The target was the thiamine biosynthesis protein ThiS from an unclassified Syntrophus.

Target sequence, possibly a single domain: MIEGDDLTVDGLLECLIVRYGPQMAEELMDDGGLRKGLALLVNGRNVLSLPEKFETPLQEGDEVIVTIIVAGG

Starting nanobody, numbered sequentially rather than by an antibody scheme: QVQLVESGGGSVQAGGSLRLSCAASGKTDSIDVVGWFRQAPGKEREGVAALITGGGITYYADSVKGRFTVSLDNAKNTVYLQMNSLKPEDTALYYCAAYELRVDPGLTIRISEYWGQGTQVTVSA

This is the structural model for those sequences.
Amino acid sequence: MIEGDDLTVDGLLECLIVRYGPQMAEELMDDGGLRKGLALLVNGRNVLSLPEKFETPLQEGDEVIVTIIVAGG
Amino acid sequence: QVQLVESGGGSVQAGGSLRLSCAASGKTDSIDVVGWFRQAPGKEREGVAALITGGGITYYADSVKGRFTVSLDNAKNTVYLQMNSLKPEDTALYYCAAYELRVDPGLTIRISEYWGQGTQVTVSA
């Protein structure tokens, strides 16, 4: 949820689920992790390529995008 | 567009209690998370507790679990940190922070972050 002095990617996901309800949880999550077939980008970089992954701290001005990975794209 | 003002800090003997307040003003309807952080002399700032405003869900650092409680009073736009069983190692400058998630179409989320000025907590042995 929070790590060091910042909100984390996990914390952001929790907030989205709280704001939009259990349907959002089903759309985003599977088996306790991000649903397969989705990518989460932090400032254009896939969260899975970041050292801290879902514990990556977020700061003022950061942009997070959740998108579908499309085969053949 | 959000201002945060902490209060309630002070000096207390070990074992004592304090209640910190974080009063929010401005466009507070858009705040998704309020967190409490602390920074002791010579140490990095660390997260203490957080509250997701929409669901009342709370999180605590292991070092304060069972001793600290975060709560929200929506009518007063104020978040509280109740600190019980205080220890000298809880001595720090305590900050509240608020986070706004601005969600655009296509699930693009932009972060706005607001900080208070801090309130000092000193716990003597």

All structures and binding outcomes described here were predicted by computer, and none was measured.

The first mutant had tryptophan in place of Tyr99 and phenylalanine in place of Val103, both in the binder's CDR3. Tyr99 had rested on target Leu7, and Val103 had only grazed Leu16, Arg19 and Tyr20. Predicted binding was reduced, and the starting design was retained. Trp99 reached target Asp6 as well as Leu7, and Phe103 settled against all the residues that valine had grazed, but binder Ile111 lost contact with target Gln59. The added aromatic bulk may have disturbed the seating of the loop.

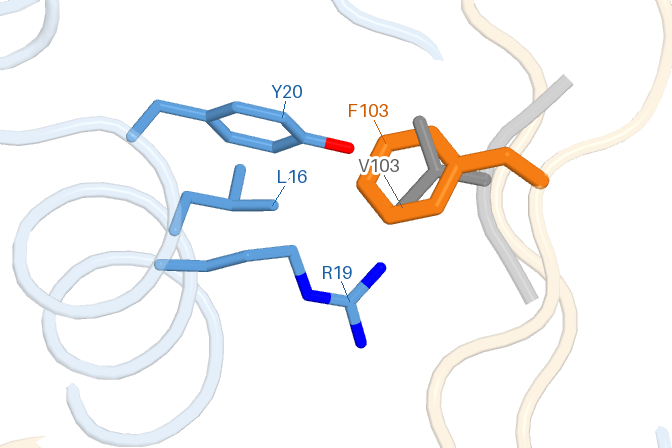
Phenylalanine in place of Val103 near target Leu16, Arg19 and Tyr20, with the old side chain gray, the new one orange and target residues blue. Dashes in these pictures mark polar contacts in a single prediction; only those that persist from model to model count as bonds in the text.

The second mutant had valine in place of both Ile109 and Ile111 in CDR3. Ile109 had contacted target Leu12, Leu16 and Val64, and Ile111 had contacted Leu58, Gln59 and Asp62. The calculation favored this pair, which became the best design so far. The valines gave up packing against Val64 and Gln59 but kept the backbone hydrogen bonds to target Gly61, Asp62 and Val64. Binder Tyr99 gained contact with target Asp6 and a hydrogen bond to the Leu7 backbone. Smaller side chains that still suit a strand may have let the loop settle better.

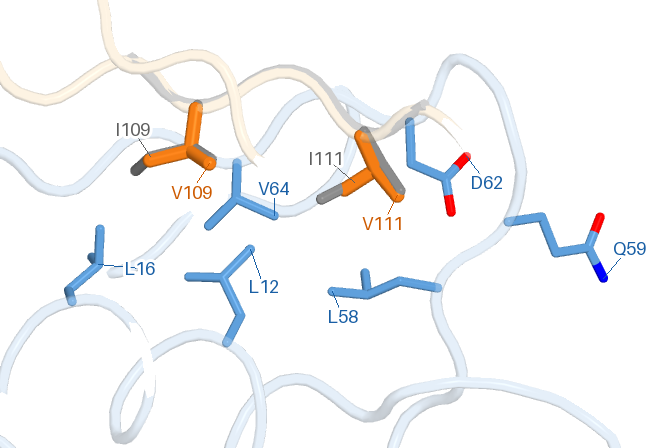
Valine in place of Ile109 and Ile111, with target Leu12, Leu16, Leu58, Gln59, Asp62 and Val64.

Asparagine in place of Val103 was then combined with aspartate in place of Ser112. These CDR3 residues had lain at the margin of the interface, Val103 near target Leu16, Arg19 and Tyr20, and Ser112 near Glu60. Computed binding went down sharply, and no reliable complex was obtained. Aspartate may have been repelled by this acidic part of the target, although the light original contacts did little to explain so large an effect.

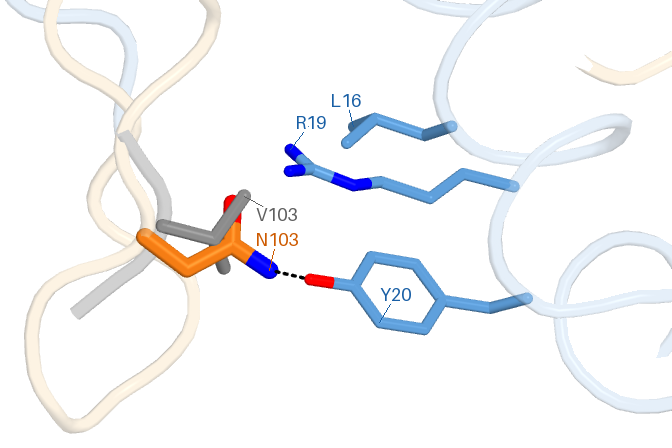
Asparagine in place of Val103, with target Leu16, Arg19 and Tyr20.

The next mutant carried phenylalanine in place of Tyr99 and serine in place of Val111. Tyr99 had touched target Asp6 and Leu7 and bonded to the Leu7 backbone, while Val111 had lain against Leu58 and Asp62. The pair was predicted to be highly damaging, and the binder could not be placed with confidence. Removing either the tyrosine hydroxyl or the nonpolar cover for Leu58 could have been responsible.

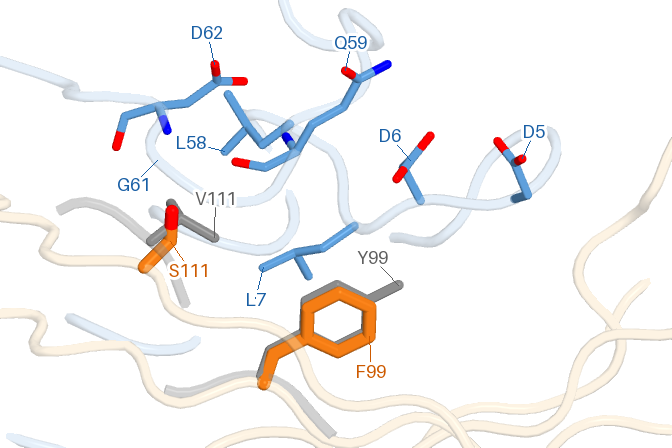
Phenylalanine in place of Tyr99 and serine in place of Val111, overlaid on the earlier pose near target Leu7, Leu58 and Asp62.

Leucine in place of Val33, in CDR1, was tested with isoleucine in place of Val109. Val33 had touched target Leu7, and Val109 had touched Leu12 and Leu16. Predicted binding improved, and both edits were carried forward. Leu33 reached target Met1 and Cys15, its neighbor Asp32 also met Cys15, and the restored Ile109 regained Val64. Slightly larger aliphatic groups probably filled the hydrophobic surface more completely. This also suggested that the earlier gain had owed more to Val111 than to Val109, though neither was tested alone.

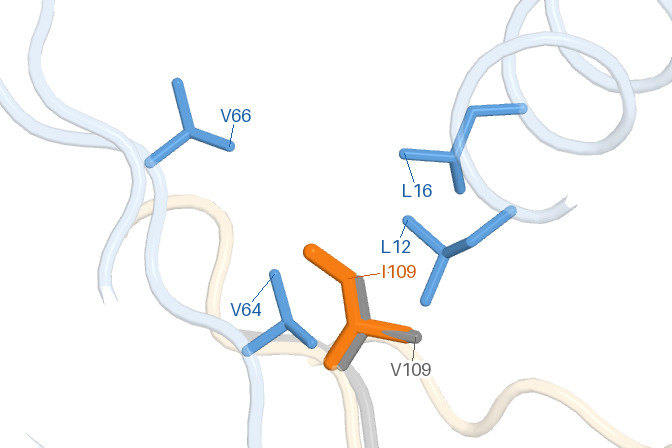
Isoleucine in place of Val109, with target Leu12, Leu16, Val64 and Val66.

Another mutant had aspartate in place of Gly54, in CDR2, and tyrosine in place of Leu107, in CDR3. Gly54 had scarcely reached target Val18, whereas Leu107 had met Val66 through both packing and backbone hydrogen bonding. The calculation strongly disfavored the mutant. Asp54 lay against Val18, and Tyr107 added contact with target Met24 and a hydrogen bond to Glu27. However, binder Arg45 lost its salt bridge to target Asp5, and binder Asp32 left Cys15. A charge beside nonpolar Val18, or displacement by the larger ring, may have outweighed the gains.

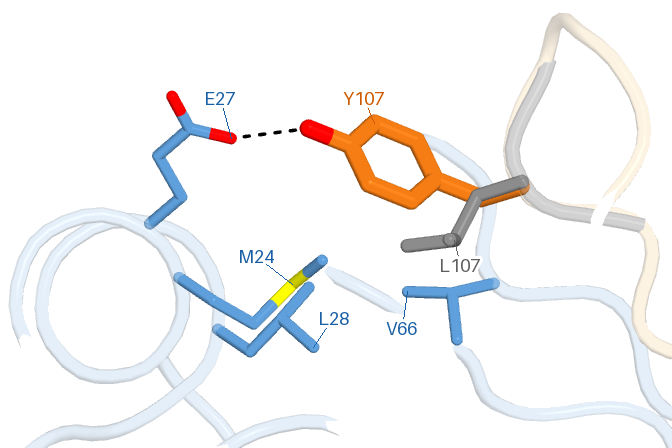
Tyrosine in place of Leu107, with target Met24, Glu27, Leu28 and Val66.

Tryptophan in place of Gly54 was paired with glutamine in place of Tyr99. The glycine had sat just within reach of target Val18, and the tyrosine had packed against Leu7 and bonded to its backbone. Predicted binding fell steeply, with no dependable pose. Glutamine can form hydrogen bonds but lacks a ring to cover Leu7, and tryptophan may have been too large for the glycine site.

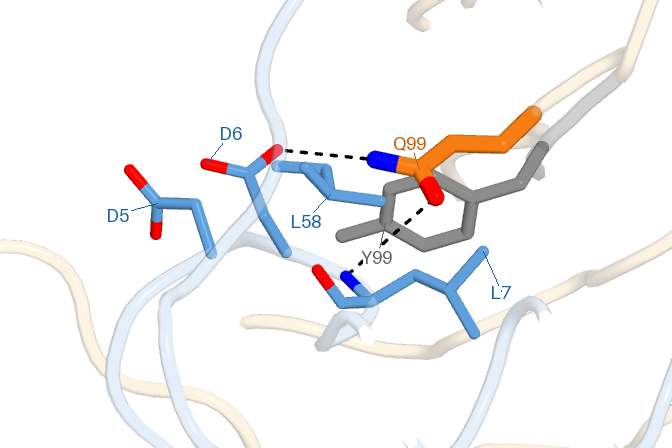
Glutamine in place of Tyr99, with target Asp5, Asp6, Leu7 and Leu58.

The following mutant had proline in place of Ile52, in CDR2, and threonine in place of Ile109. Ile52 had covered target Met1, Glu14, Cys15 and Val18, and Ile109 had spanned Leu12, Leu16 and Val64. Computed binding dropped substantially. Pro52 retained only Met1 and Val18, while Thr109 kept its backbone bond to Val64 but packed only against Leu12. Both edits thinned the nonpolar contact, and threonine brought a hydroxyl into a hydrophobic site, which together offered a likely explanation.

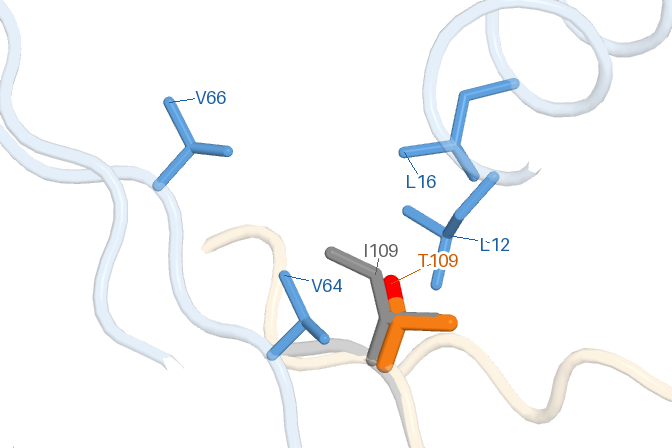
Threonine in place of Ile109, with target Leu12, Leu16, Val64 and Val66.

The same positions were then given valine in place of Ile52 and proline in place of Ile109. Ile52 had lain on the target helix around Cys15, and the Ile109 backbone had paired with Val64. This combination was heavily disfavored by the calculation and yielded no trustworthy complex. Proline lacks an amide hydrogen and restricts the backbone, so it probably disrupted the strand pairing; the shorter Val52 may have added to the loss.

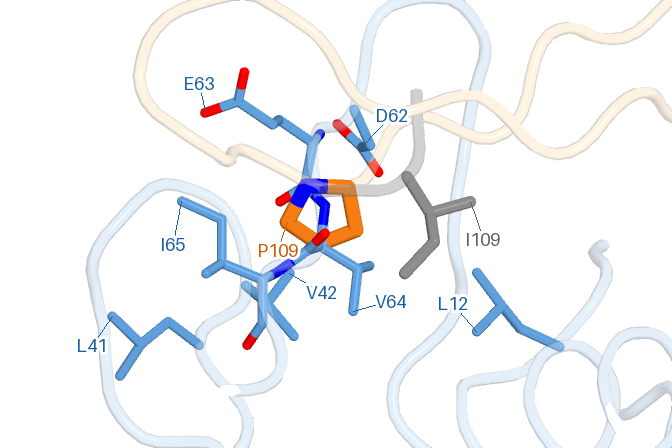
Proline in place of Ile109, overlaid on the earlier pose near target Leu12, Glu63, Val64 and Ile65.

Phenylalanine in place of Gly106 was tested with lysine in place of Val111, both in CDR3. Gly106 had brushed target Val66, and Val111 had packed against Leu58 while its backbone bonded to Gly61 and Asp62. Predicted binding was greatly reduced. Phe106 only skimmed Ile65 and Val66. Lys111 touched Leu7 and bonded to the Leu58 backbone, but the pairing with Gly61 and Asp62 disappeared, and binder Glu113 came close to the like-charged target Glu60. Despite the acidic surroundings, position 111 appeared unsuited to a long, positive side chain.

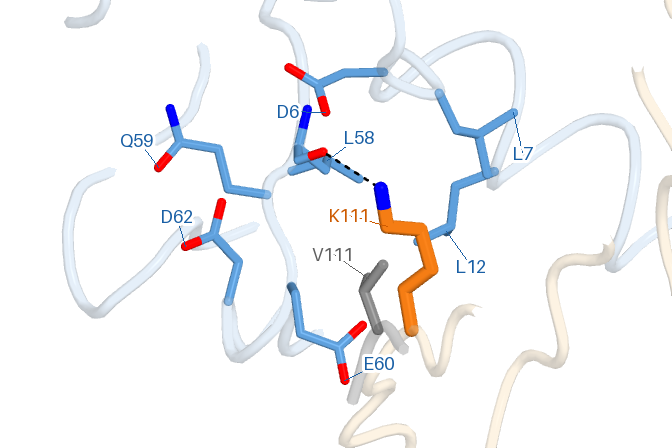
Lysine in place of Val111, with target Asp6, Leu7, Leu58, Glu60 and Asp62.

A further CDR3 mutant had proline in place of Gly106 and serine in place of Glu113. Gly106 had made only marginal contact with target Val66; Glu113 had touched Glu60 and lain close to Asp6, both also negatively charged. The edits were predicted to be advantageous, and the mutant became the best design so far. Ser113 hydrogen-bonded with Glu60, while Pro106 made no consistent target contact. Binder Tyr99 gained a hydrogen bond to target Asp6, and binder Arg45 exchanged its salt bridge with Asp5 for a bond to that residue's backbone. Relief of charge repulsion was a plausible cause, although proline may also have stiffened the loop.

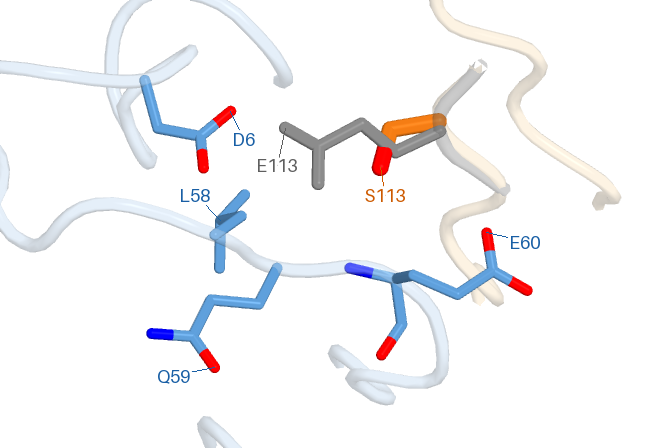
Serine in place of Glu113, with target Asp6, Leu58, Gln59 and Glu60.

Glutamate in place of Asp32, in CDR1, was combined with phenylalanine in place of Leu107. Asp32 had touched target Cys15 and formed a salt bridge with Arg19, and Leu107 had rested on Val66. Computed binding went down markedly. Glu32 kept the salt bridge and Phe107 added target Leu16 and Met24, but binder Thr108 lost contact with target Glu63, and binder Ser113 lost its bond to the Glu60 backbone. As with tyrosine, a ring at position 107 may have shifted the binder at the expense of contacts elsewhere.

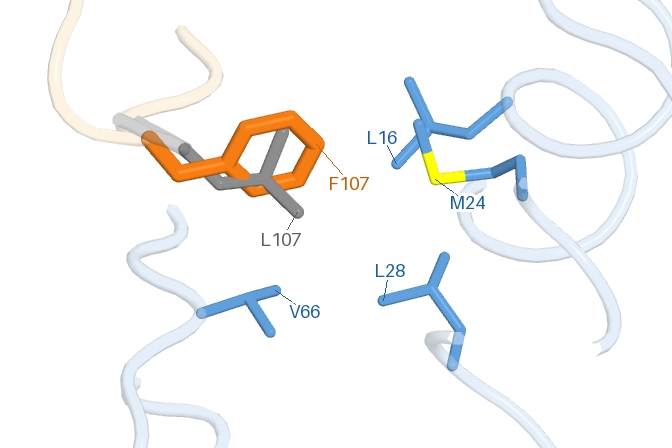
Phenylalanine in place of Leu107, with target Leu16, Met24, Leu28 and Val66.

The next mutant carried lysine in place of Leu101 and tyrosine in place of Thr108, both in CDR3. Leu101 had contacted target Leu12 and Cys15, with its backbone bonded to Arg19, and Thr108 had lain against Glu63 and Ile65. The pair was predicted to be severely damaging and left the pose uncertain. Lysine would have put a positive charge on a nonpolar patch beside Arg19, probably a poor match; the effect of Tyr108 could not be separated.

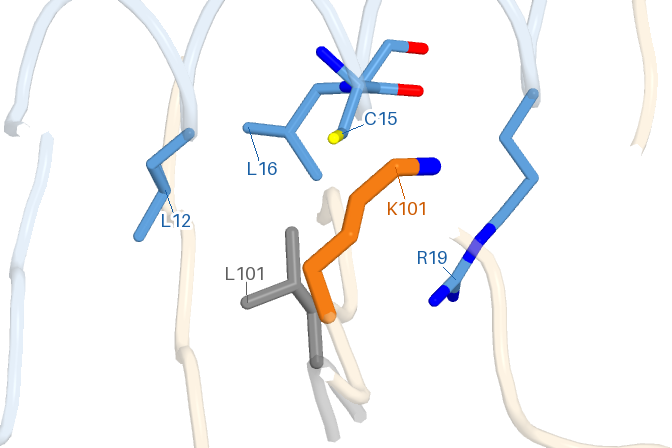
Lysine in place of Leu101, overlaid on the earlier pose with target Leu12, Cys15, Leu16 and Arg19.

Serine in place of Tyr99 was then paired with isoleucine in place of Val111. Tyr99 had both packed and hydrogen-bonded with target Asp6 and Leu7, and Val111 had touched Leu58. Predicted binding was much reduced. Ile111 added target Leu12 and Asp62, but Ser99 held no stable contact, and binder Leu33 and Leu101 both lost target Cys15. Because isoleucine had occupied position 111 in the starting design, removal of the tyrosine seemed the likelier cause.

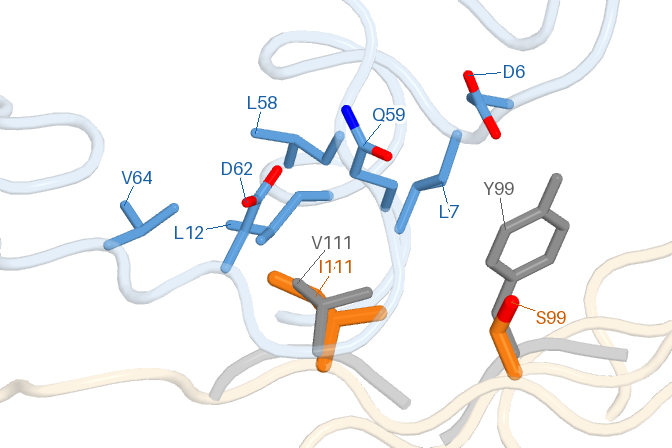
Serine in place of Tyr99 and isoleucine in place of Val111, with target Asp6, Leu7, Leu12, Leu58 and Asp62.

Another mutant had serine in place of Leu33 and glutamate in place of Gly54. Leu33 had bridged target Leu7 and Cys15, and Gly54 had been on the fringe of Val18. The calculation weighed strongly against it and produced no convincing arrangement of the chains. Both edits brought polar groups to nonpolar target surfaces, which probably accounted for the decline.

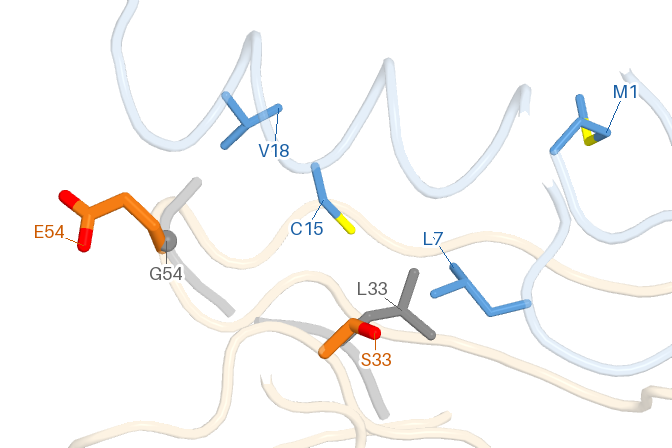
Serine in place of Leu33 and glutamate in place of Gly54, with target Met1, Leu7, Cys15 and Val18.

Proline in place of Ile52 was tested again, now with phenylalanine in place of Tyr99. Ile52 had covered target Glu14, Cys15 and Val18, and Tyr99 had bonded to Asp6 and the Leu7 backbone. Computed binding fell considerably, and the binder's position was unresolved. Phenylalanine kept the ring but not the hydroxyl, and proline had previously covered less of the target helix, so either could have contributed.

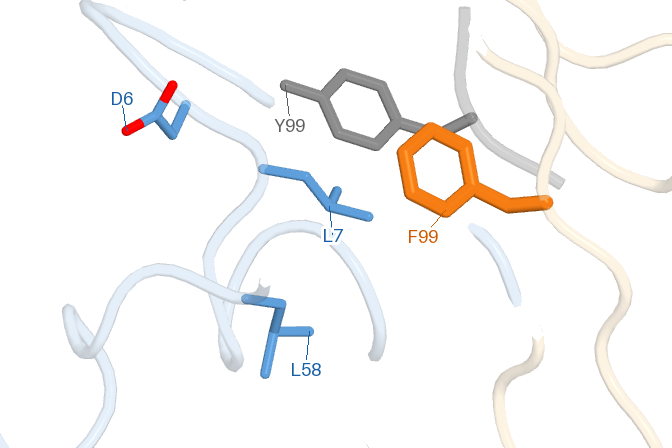
Phenylalanine in place of Tyr99, with target Asp6, Leu7 and Leu58.

Phenylalanine in place of Asp32 was combined with tyrosine in place of Arg110, in CDR3. The original residues had formed salt bridges with target Arg19 and Glu63, respectively. This mutant was strongly disfavored by the calculation. Phe32 spread over target Leu12, Cys15, Leu16, Arg19 and Tyr20, and Tyr110 lay on Ile65, but the binder shifted, and its framework residue Phe37 lost target Ile2, Asp5 and Asp6. The salt bridges had probably helped to orient the binder in a way that aromatic packing could not.

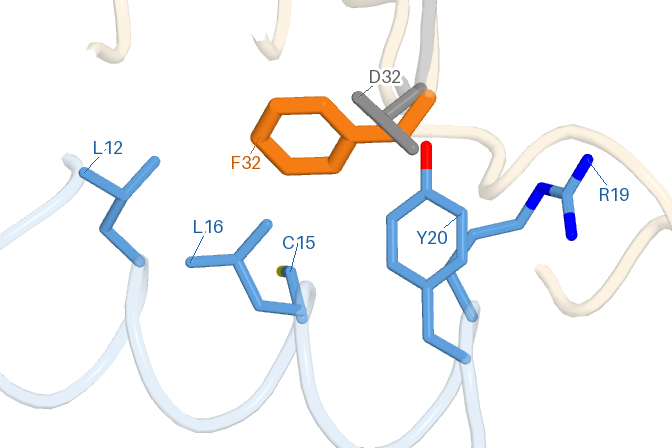
Phenylalanine in place of Asp32, with the old binder overlaid on the new pose near target Leu12, Cys15, Leu16, Arg19 and Tyr20.

The best design overall had leucine in place of Val33, proline in place of Gly106, valine in place of Ile111 and serine in place of Glu113. Its predicted binding was far better than that of the starting design, and its interface was modelled with confidence.

Final sequence: QVQLVESGGGSVQAGGSLRLSCAASGKTDSIDLVGWFRQAPGKEREGVAALITGGGITYYADSVKGRFTVSLDNAKNTVYLQMNSLKPEDTALYYCAAYELRVDPPLTIRVSSYWGQGTQVTVSA

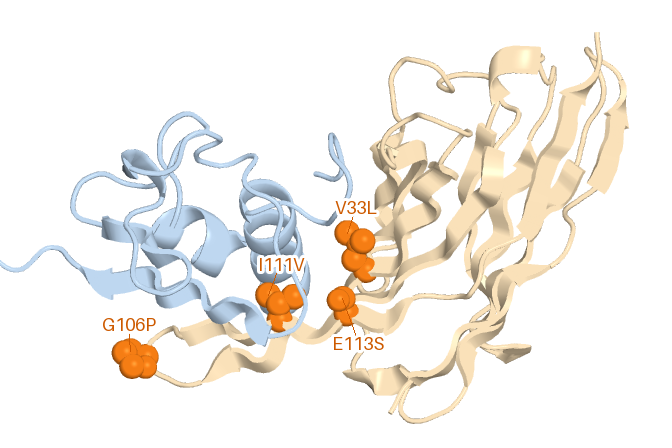
The final complex, with the target pale blue, the binder pale orange and side chains that differ from the start as orange spheres.

Overall, the predictions favored a CDR3 whose backbone, at Leu107, Ile109 and Val111, paired with the target strand running from Gly61 to Val66. They favored aliphatic binder side chains at positions 33, 52, 101, 107, 109 and 111, covering target Leu7, Leu12, Cys15, Leu16, Val18, Leu58, Val64 and Val66. Binder Tyr99 supplied both a ring and a hydroxyl at target Asp6 and Leu7, and every mutant that replaced it was disfavored. Binder Asp32 and Arg110 complemented target Arg19 and Glu63, while a small, neutral residue at position 113 suited the acidic region around Asp6 and Glu60. Binder Phe37, Arg45, Gly47, Ala50 and Tyr59 held the target's N-terminal segment but were never varied.

The predictions argued against polar or charged groups at the hydrophobic sites, proline at binder positions 52 or 109, aromatic rings at 107, replacement of Gly54 and loss of the salt bridges. Additional contacts were often accompanied by losses elsewhere and did not by themselves improve computed binding. Because every mutant carried a pair of edits, these preferences for individual positions remained inferences.